Changing a minibinder against a Chloroflexota acyl-CoA thioesterase

The target is an acyl-CoA thioesterase from Chloroflexota.

Target sequence: MRSARRQDVEYKVRIGWGDVDFGRVIYWVRYFNYVEHAIGEWMVSKGATWPELVLNRGIGMPATHLEVRFVRPARLQELVRIELSVKNVSRRGCSFHFAFRRDRDGELLAYGYVDRRFIDINAFRGTTLPDDVYQLFVDMERESSHAVDFNELERALASAKQDNRADAQAGGRAHQVGKE

Starting binder sequence: MVEEVILNEDGSLIIFMSGPLDENGKPLVKTTVVLPLKSDDPEYKKEFKEHNKELADYLRKKYL

In silico complex, binder last:
Amino acid sequence: MRSARRQDVEYKVRIGWGDVDFGRVIYWVRYFNYVEHAIGEWMVSKGATWPELVLNRGIGMPATHLEVRFVRPARLQELVRIELSVKNVSRRGCSFHFAFRRDRDGELLAYGYVDRRFIDINAFRGTTLPDDVYQLFVDMERESSHAVDFNELERALASAKQDNRADAQAGGRAHQVGKE
Amino acid sequence: MVEEVILNEDGSLIIFMSGPLDENGKPLVKTTVVLPLKSDDPEYKKEFKEHNKELADYLRKKYL
């Protein structure tokens, strides 16, 4: 059986004790570790592995910009879905969009994107992808075209805030919105 | 390696980081991390601000 269901770009993780610490200092780092793992699994499903790309092709994909929007906390032992897409695929870089949702009810917990640049690990400079690796990312972009989109999530949350403000104005001054 | 940490009044945190160093001691890649809050829940807002303040203090003490 092929891994076609994993190509729905949705992965699940259970929040464990190591993901929650006393000071909560490293909590967002755990979210990004989950994203990195899910990207790796997605690439494996396409027949690519990090050791092959790094060791055999000398191709790295470091993050250059990461933004994470936190909406609700994930609780210990909750099952969390990770929705992924890749956007703006070029031979020099791409952007992965992601969302974390509570599996049982689909509640949005966090979302964001990570911009990446392709590099030649041996020459320590930016590179352009060879055709076969480039096509891999083009295929991933096509497969995820209807999945998570950071800008759509931003718009949806902005609309929800506007509706809440309109309801508050209609119902009086029970709720005051701070600066956004 | 953390190079700069900016904690804003709304509790959002921006971290400027550099990746592995090349043979000349220069970072191959620089990374910006931006952690804004998108919640209206006042308890989560308070926790988020406290968490980011603790993280900023930790990073500044360790790296700056």
């Amino acid at each position: 059986m092929r891994s076609a269901r994993r190509q729905d770009v949705e992965y699940k993780v259970r929040i464990g004790w190591g993901d929650v610490d006393f000071g909560r200092v490293i909590y967002w780092v755990r979210y990004f570790n989950y994203v990195e793992h899910a990207i790796g699994e997605w690439m494996v499903s396409k027949g690519a592995t990090w050791p092959e790309l790094v060791l055999n092709r000398g191709i790295g994909m470091p993050a250059t910009h990461l933004e994470v929007r936190f909406v609700r906390p994930a609780r210990l032992q909750e099952l969390v879905r990770i929705e992924l897409s890749v956007k703006n695929v070029s031979r020099r870089g791409c952007s992965f969009h992601f969302a974390f949702r509570r599996d049982r009810d689909g509640e949005l917990l966090a979302y964001g994107y990570v911009d990446r640049r392709f590099i030649d690990i041996n020459a320590f400079r930016g590179t352009t992808l060879p055709d076969d690796v480039y096509q891999l990312f083009v295929d991933m972009e096509r497969e995820s075209s209807h999945a998570v989109d950071f800008n759509e999530l931003e718009r949806a949350l902005a609309s929800a805030k506007q509706d809440n403000r309109a309801d508050a104005q209609a119902g009086g001054r029970a709720h005051q919105v701070g600066k956004e | 390696m953390v190079e700069e940490v900016i904690l804003n009044e709304d509790g959002s945190l921006i971290i400027f980081m550099s990746g592995p160093l090349d043979e000349n001691g220069k970072p191959l890649v620089k990374t910006t991390v931006v952690l804004p809050l998108k919640s209206d829940d006042p308890e989560y807002k308070k926790e988020f601000k406290e968490h980011n303040k603790e993280l900023a203090d930790y990073l500044r003490k360790k790296y700056l």

All structures and binding changes described here were computed, not observed in an experiment.

The first round made the change K38E in a binder loop. Lys38 formed a salt bridge with target Glu154 but also lay against the like-charged target Arg69. The predicted outcome was a gain in binding, and the variant became the running best. Glu38 formed a salt bridge with Arg69, a hydrogen bond to target Tyr111 and a backbone hydrogen bond with target Phe70. Relief of charge repulsion may have contributed, as may the new backbone pairing.

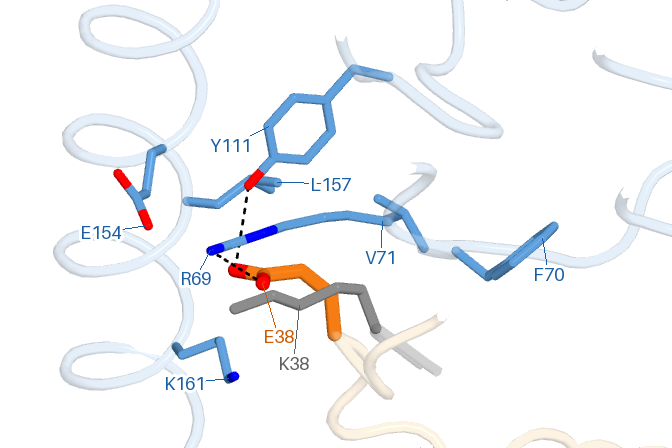
K38E with the old side chain in gray, the new one in orange and target residues in blue, including Arg69, Phe70, Tyr111 and Glu154. Throughout, dashed lines are the polar contacts of just the one model drawn; the text counts only contacts that most of the models share.

Next came L28I+V34K. Leu28, in a binder loop, touched target Phe124 and Arg125. Val34, in the binder's third strand, paired its backbone with target Leu66 and Val68 and rested against Glu67. Together the changes gave an improved predicted affinity, and both were carried forward. Ile28 contacted target Ile119 and Phe124, while Lys34 kept the backbone bonds and lay along target His65 as well as Glu67. A long, positive side chain plausibly suits a spot beside glutamate, but neither change was tested alone.

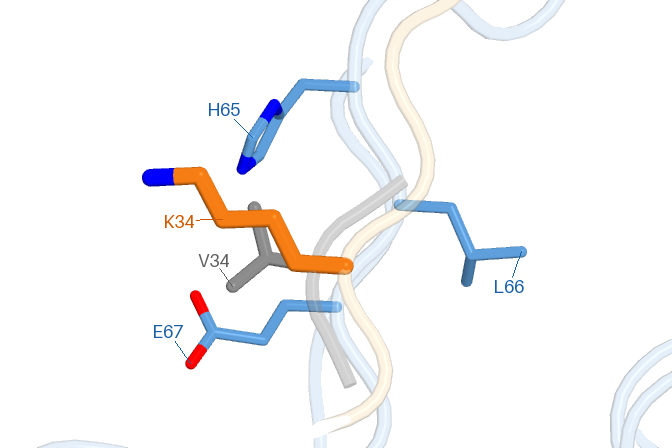
V34K beside target His65, Leu66 and Glu67.

V33R+Y44D altered the same strand and the binder's first helix. Val33 sat against target Trp28 and Leu66, and Tyr44 covered target Val25 and the stretch from Phe70 to Pro73. The pair is instructive because it severely impaired predicted binding, and it was dropped. The binder could not be placed reliably on the target, so no new contacts could be read. Putting charges into largely nonpolar sites was probably costly, though the share of each is unknown.

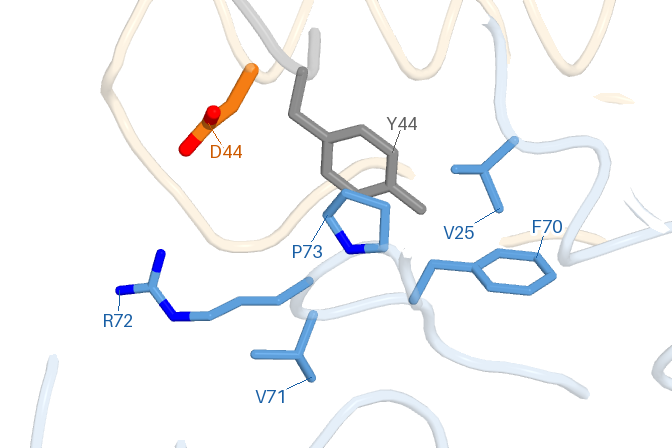
Y44D with target Val25, Phe70, Val71, Arg72 and Pro73.

I28A+Y44S shortened binder Ile28, which touched target Ile119 and Phe124, and Tyr44, with its broad contact around target Phe70 to Pro73. For this variant the computed result was parity with the running best, which stayed in place. Ala28 still reached Phe124, but Ser44 only grazed the target, and binder residues 35 to 37 lost their contacts with Phe70. New contacts, from binder Pro20 to target Phe124 and from Glu38 to target Leu157 and Lys161, may have compensated. Tyr44 was apparently not indispensable in this setting.

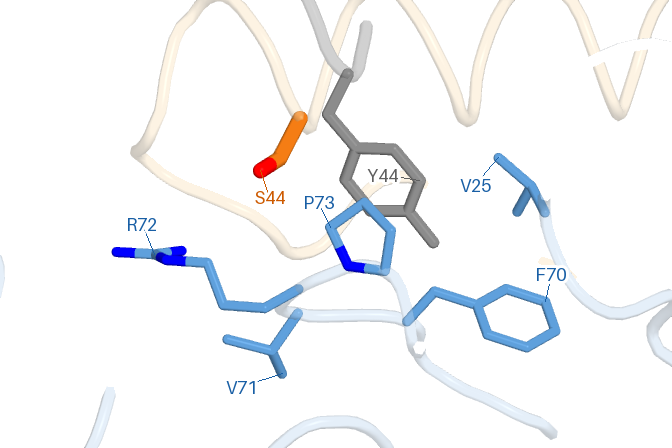
Y44S near target Phe70, Val71, Arg72 and Pro73.

E47G removed a side chain from the binder's first helix, where Glu47 made only glancing contact with target Gly23, Val25 and Arg75. The change was expected to lower affinity and was not kept. Gly47 just brushed target Arg24. Such faint contacts explain little, but glycine tends to destabilize helices, and losing a negative charge near target arginines may also have mattered.

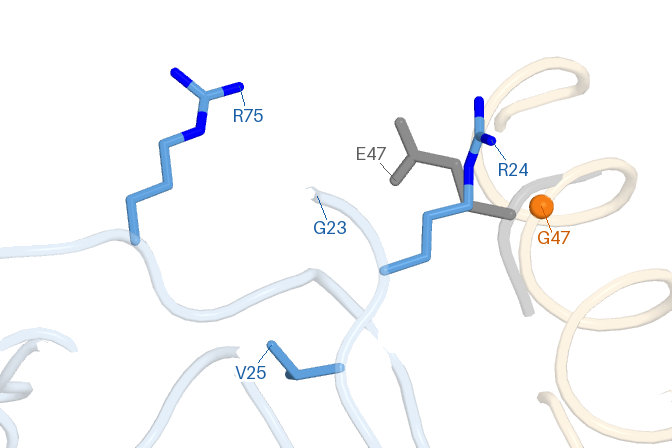
E47G near target Gly23, Arg24, Val25 and Arg75.

P36I returned to the binder's third strand. Pro36 lay against target Glu67 and Arg69 and made a backbone hydrogen bond with Phe70. Following this change, predicted binding was greatly enhanced, and the variant became the running best. Ile36 kept those contacts and added a backbone hydrogen bond with target Val68, although binder Leu37 lost its contact with Phe70. Proline has no amide hydrogen to donate, so replacing it probably filled a gap in the pairing between the binder and target strands. Isoleucine, branched at its beta carbon, also favors the strand conformation.

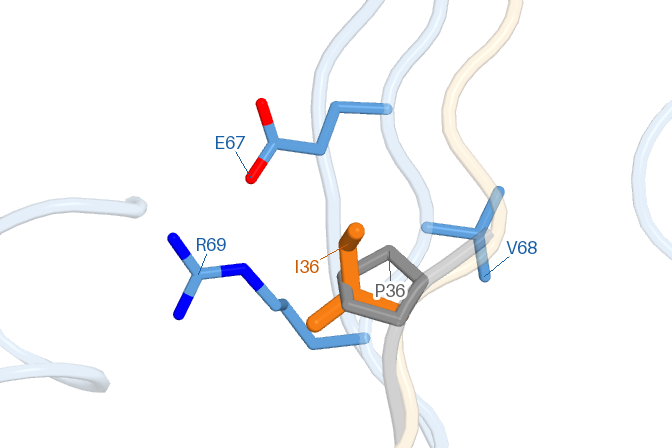
P36I alongside target Glu67, Val68 and Arg69.

H51I replaced a histidine in the binder's first helix that touched target Tyr27. The modelled outcome was no real change in binding, so His51 was retained. Ile51 met the same tyrosine. Elsewhere, binder Tyr44 touched target Val25, and binder Glu54 came near the like-charged target Asp21. The contact with Tyr27 did not seem to depend on histidine's particular chemistry.

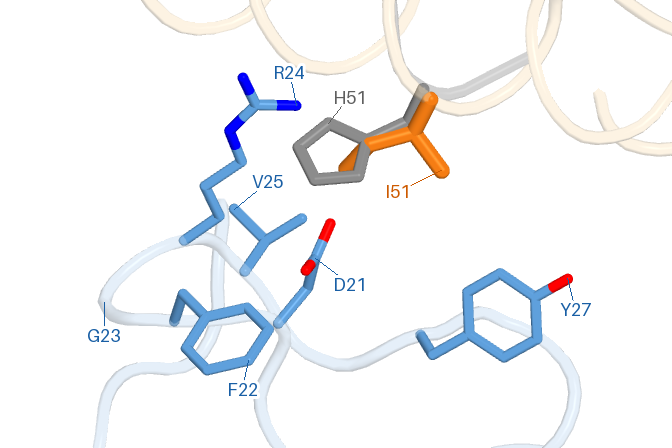
H51I with target Tyr27 and nearby Asp21, Arg24 and Val25.

E38R reversed the charge of binder Glu38, which bonded to target Arg69, Tyr111 and the Phe70 backbone while sitting near the like-charged Glu154. Predicted affinity was conserved, and the running best stood. Arg38 kept the hydrogen bonds to Phe70 and Tyr111, touched target Leu157 and formed a salt bridge with Glu154, at the price of a like charge beside Arg69. With opposite target charges flanking this position, either sign apparently gained one partner and repelled the other. Charge alone was therefore an unlikely explanation for the earlier gain from K38E.

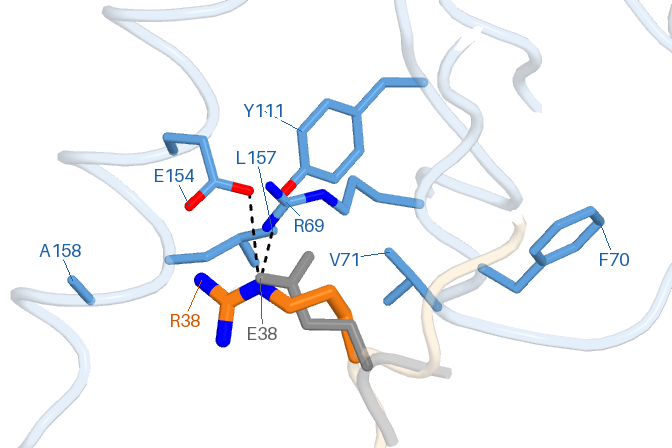
E38R among target Arg69, Phe70, Tyr111, Glu154 and Leu157.

In I36L+F48Q, the binder residues replaced were Ile36, which paired with target Val68 and Phe70 and touched Glu67 and Arg69, and Phe48, a helix residue resting on Phe70. The combination impaired predicted binding and was set aside. Both new residues kept the same partners, and binder Asp40 even gained a salt bridge with target Arg72, so the contacts did not account for the loss. Leucine's weaker preference for strands or the loss of an aromatic ring against Phe70 could have been responsible.

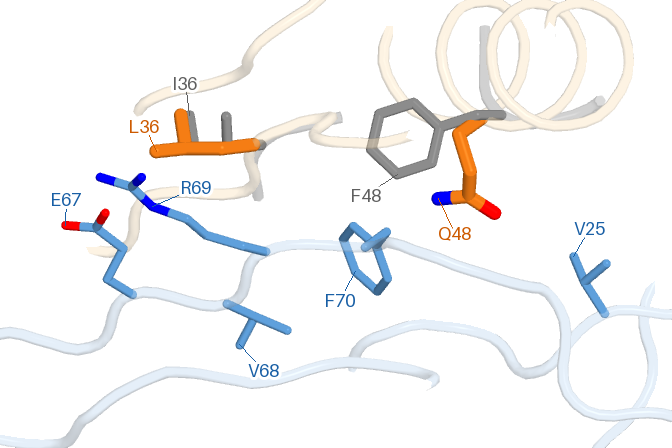
I36L+F48Q with target Glu67, Val68, Arg69 and Phe70.

I28T+Y44Q put polar residues in place of binder Ile28, then touching target Phe124, and Tyr44, spread over target Phe70 to Pro73. The computed result was a loss relative to the running best, and neither change was kept. Thr28 still met Phe124, but Gln44 reached only Pro73. Target Trp28 traded its contacts with binder Val33 and Leu55 for ones with Phe48 and His51. This rearrangement or the polar residue at 28 may have hurt. Reduced coverage at 44 was not a sufficient explanation, since serine had been tolerated there in an earlier background.

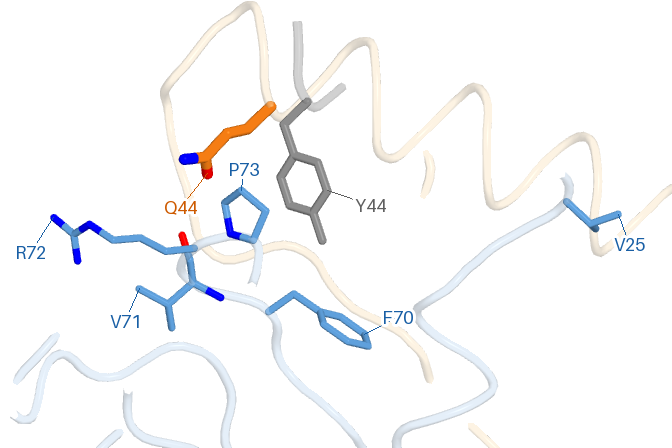
Y44Q near target Phe70, Val71, Arg72 and Pro73.

L55A trimmed a leucine in the binder's first helix that lay against target Trp28. It was expected to leave affinity intact and did not displace the running best. Ala55 touched target Val25 instead, and a salt bridge between binder Glu47 and target Arg24 disappeared. Neither that bridge nor the leucine's bulk seemed essential.

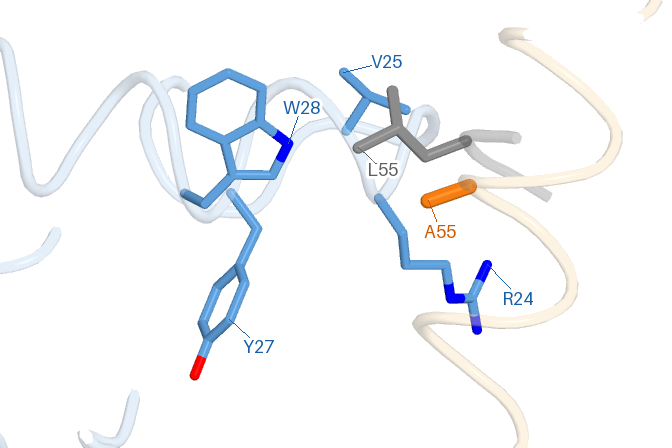
L55A near target Arg24, Val25, Tyr27 and Trp28.

D40E lengthened an acidic residue in a binder loop, where Asp40 hardly reached target Lys161. After the change, modelled binding was essentially unaltered, and Asp40 stayed. Glu40 formed a salt bridge with target Arg165, while the bridge from binder Glu47 to target Arg24 was lost. The two may have cancelled, or both may have been worth little, as is common for ion pairs exposed to water.

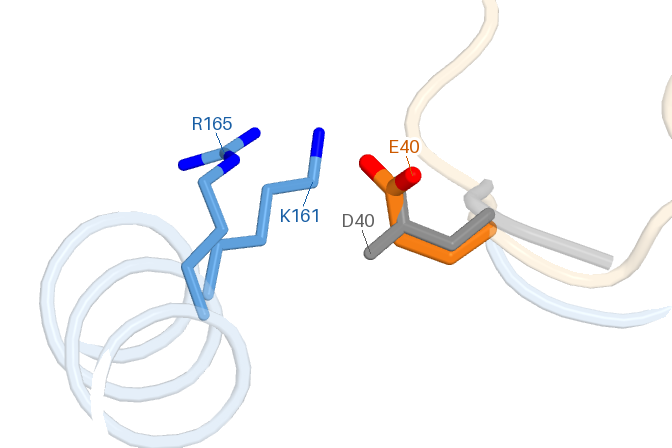
D40E with target Lys161 and Arg165.

I36K+S39K replaced binder Ile36, lying across target Glu67 and Arg69, and Ser39, a loop residue hydrogen-bonded to the backbone of target Val71. The predicted outcome was a loss of binding, and the pair was discarded. Lys36 kept the strand pairing and formed a salt bridge with Glu67, but it also placed positive charge next to Arg69. Lys39 lost the bond to Val71 and only skimmed target Phe70. Either the repulsion or the missing hydrogen bond could have outweighed the new salt bridge.

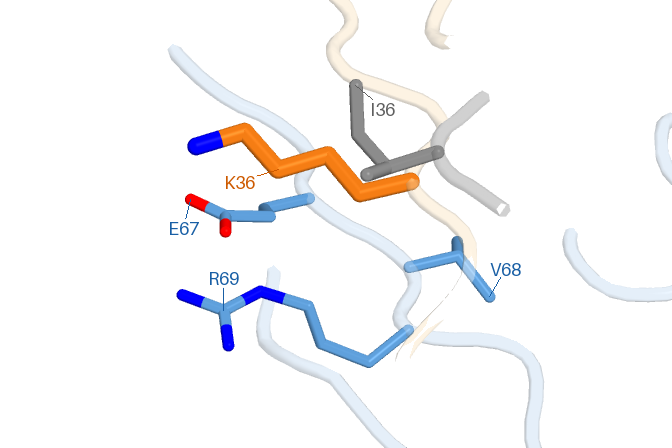
I36K alongside target Glu67, Val68 and Arg69.

L37I+S39Y changed binder Leu37, a strand residue in marginal contact with target Phe70, along with Ser39 and its hydrogen bond to target Val71. The predicted affinity was compromised, so the running best remained. Ile37 was just as marginal, and Tyr39 leaned on Val71 without the hydrogen bond. Binder Tyr44 lost contact with Phe70 and Val71, while Phe48 gained target Arg72 and Pro73, suggesting that the helix had shifted. Both variants that replaced Ser39 fared worse, which hints that its bond mattered, though each carried another change.

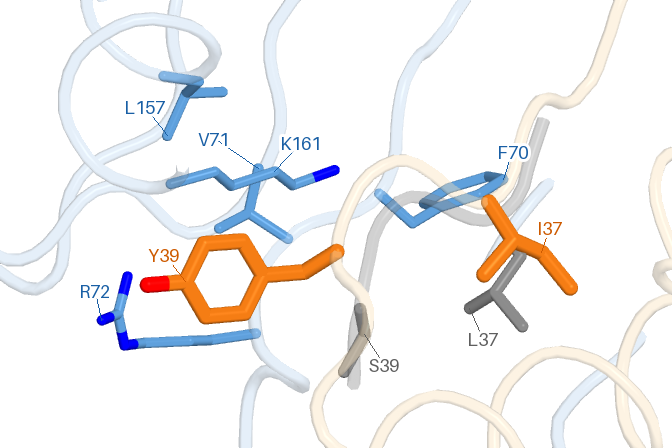
L37I+S39Y near target Phe70, Val71 and Arg72.

E38S removed the charge from binder Glu38, the partner of target Arg69, Phe70 and Tyr111. This change is informative because it scarcely moved predicted binding, and it was not adopted. Ser38 gave up the salt bridge and the Tyr111 contact, gained a hydrogen bond to target Lys161 and kept the backbone bond with Phe70. Glutamate, arginine and serine all made that backbone bond, which the starting lysine lacked, so it may have mattered more than any particular side chain.

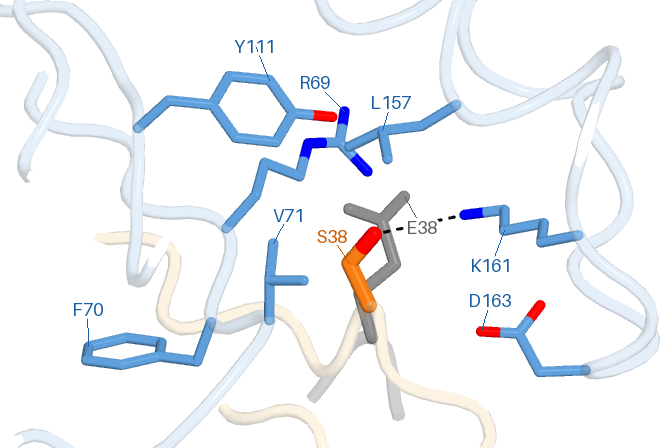
E38S among target Arg69, Phe70, Tyr111 and Lys161.

The best design overall carried L28I+V34K+P36I+K38E and was predicted to bind far better than the starting binder, with a confidently modelled interface.

Final binder sequence: MVEEVILNEDGSLIIFMSGPLDENGKPIVKTTVKLILESDDPEYKKEFKEHNKELADYLRKKYL

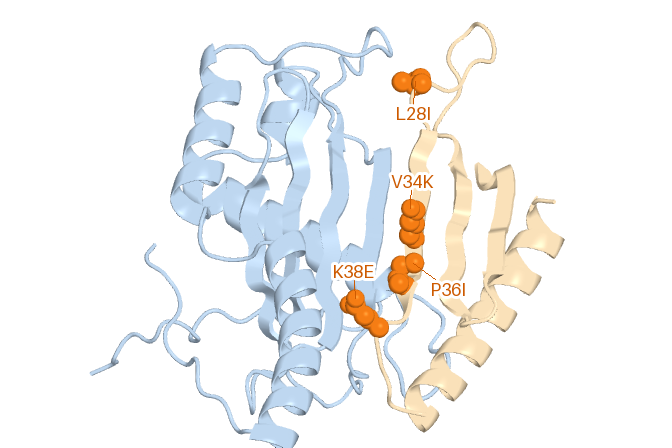
The final complex, with the target in pale blue, the binder in pale orange and the side chains that differ from the start as orange spheres.

For this target, the predictions favor a binder strand that pairs without interruption along target Thr64 to Phe70, through backbone hydrogen bonds from binder positions 32, 34, 36 and 38. Position 36 did best with isoleucine, and proline there is to be avoided. The favored design had lysine at 34 beside target His65 and Glu67, and nonpolar Val33 and Leu35 facing target Trp28. Position 38 accepted glutamate, arginine or serine.

Around that strand, the predictions support keeping isoleucine at binder position 28 against target Phe124, serine at 39 for the Val71 backbone, and aromatic residues at 44 and 48 over Phe70, although these preferences rest on paired changes and one variant did without both Ile28 and Tyr44. Binder positions 40, 51 and 55 tolerated the substitutions tried. The predictions disfavor glycine at 47 in the helix and charges placed together at 33 and 44, and they give little reason to pursue extra surface salt bridges.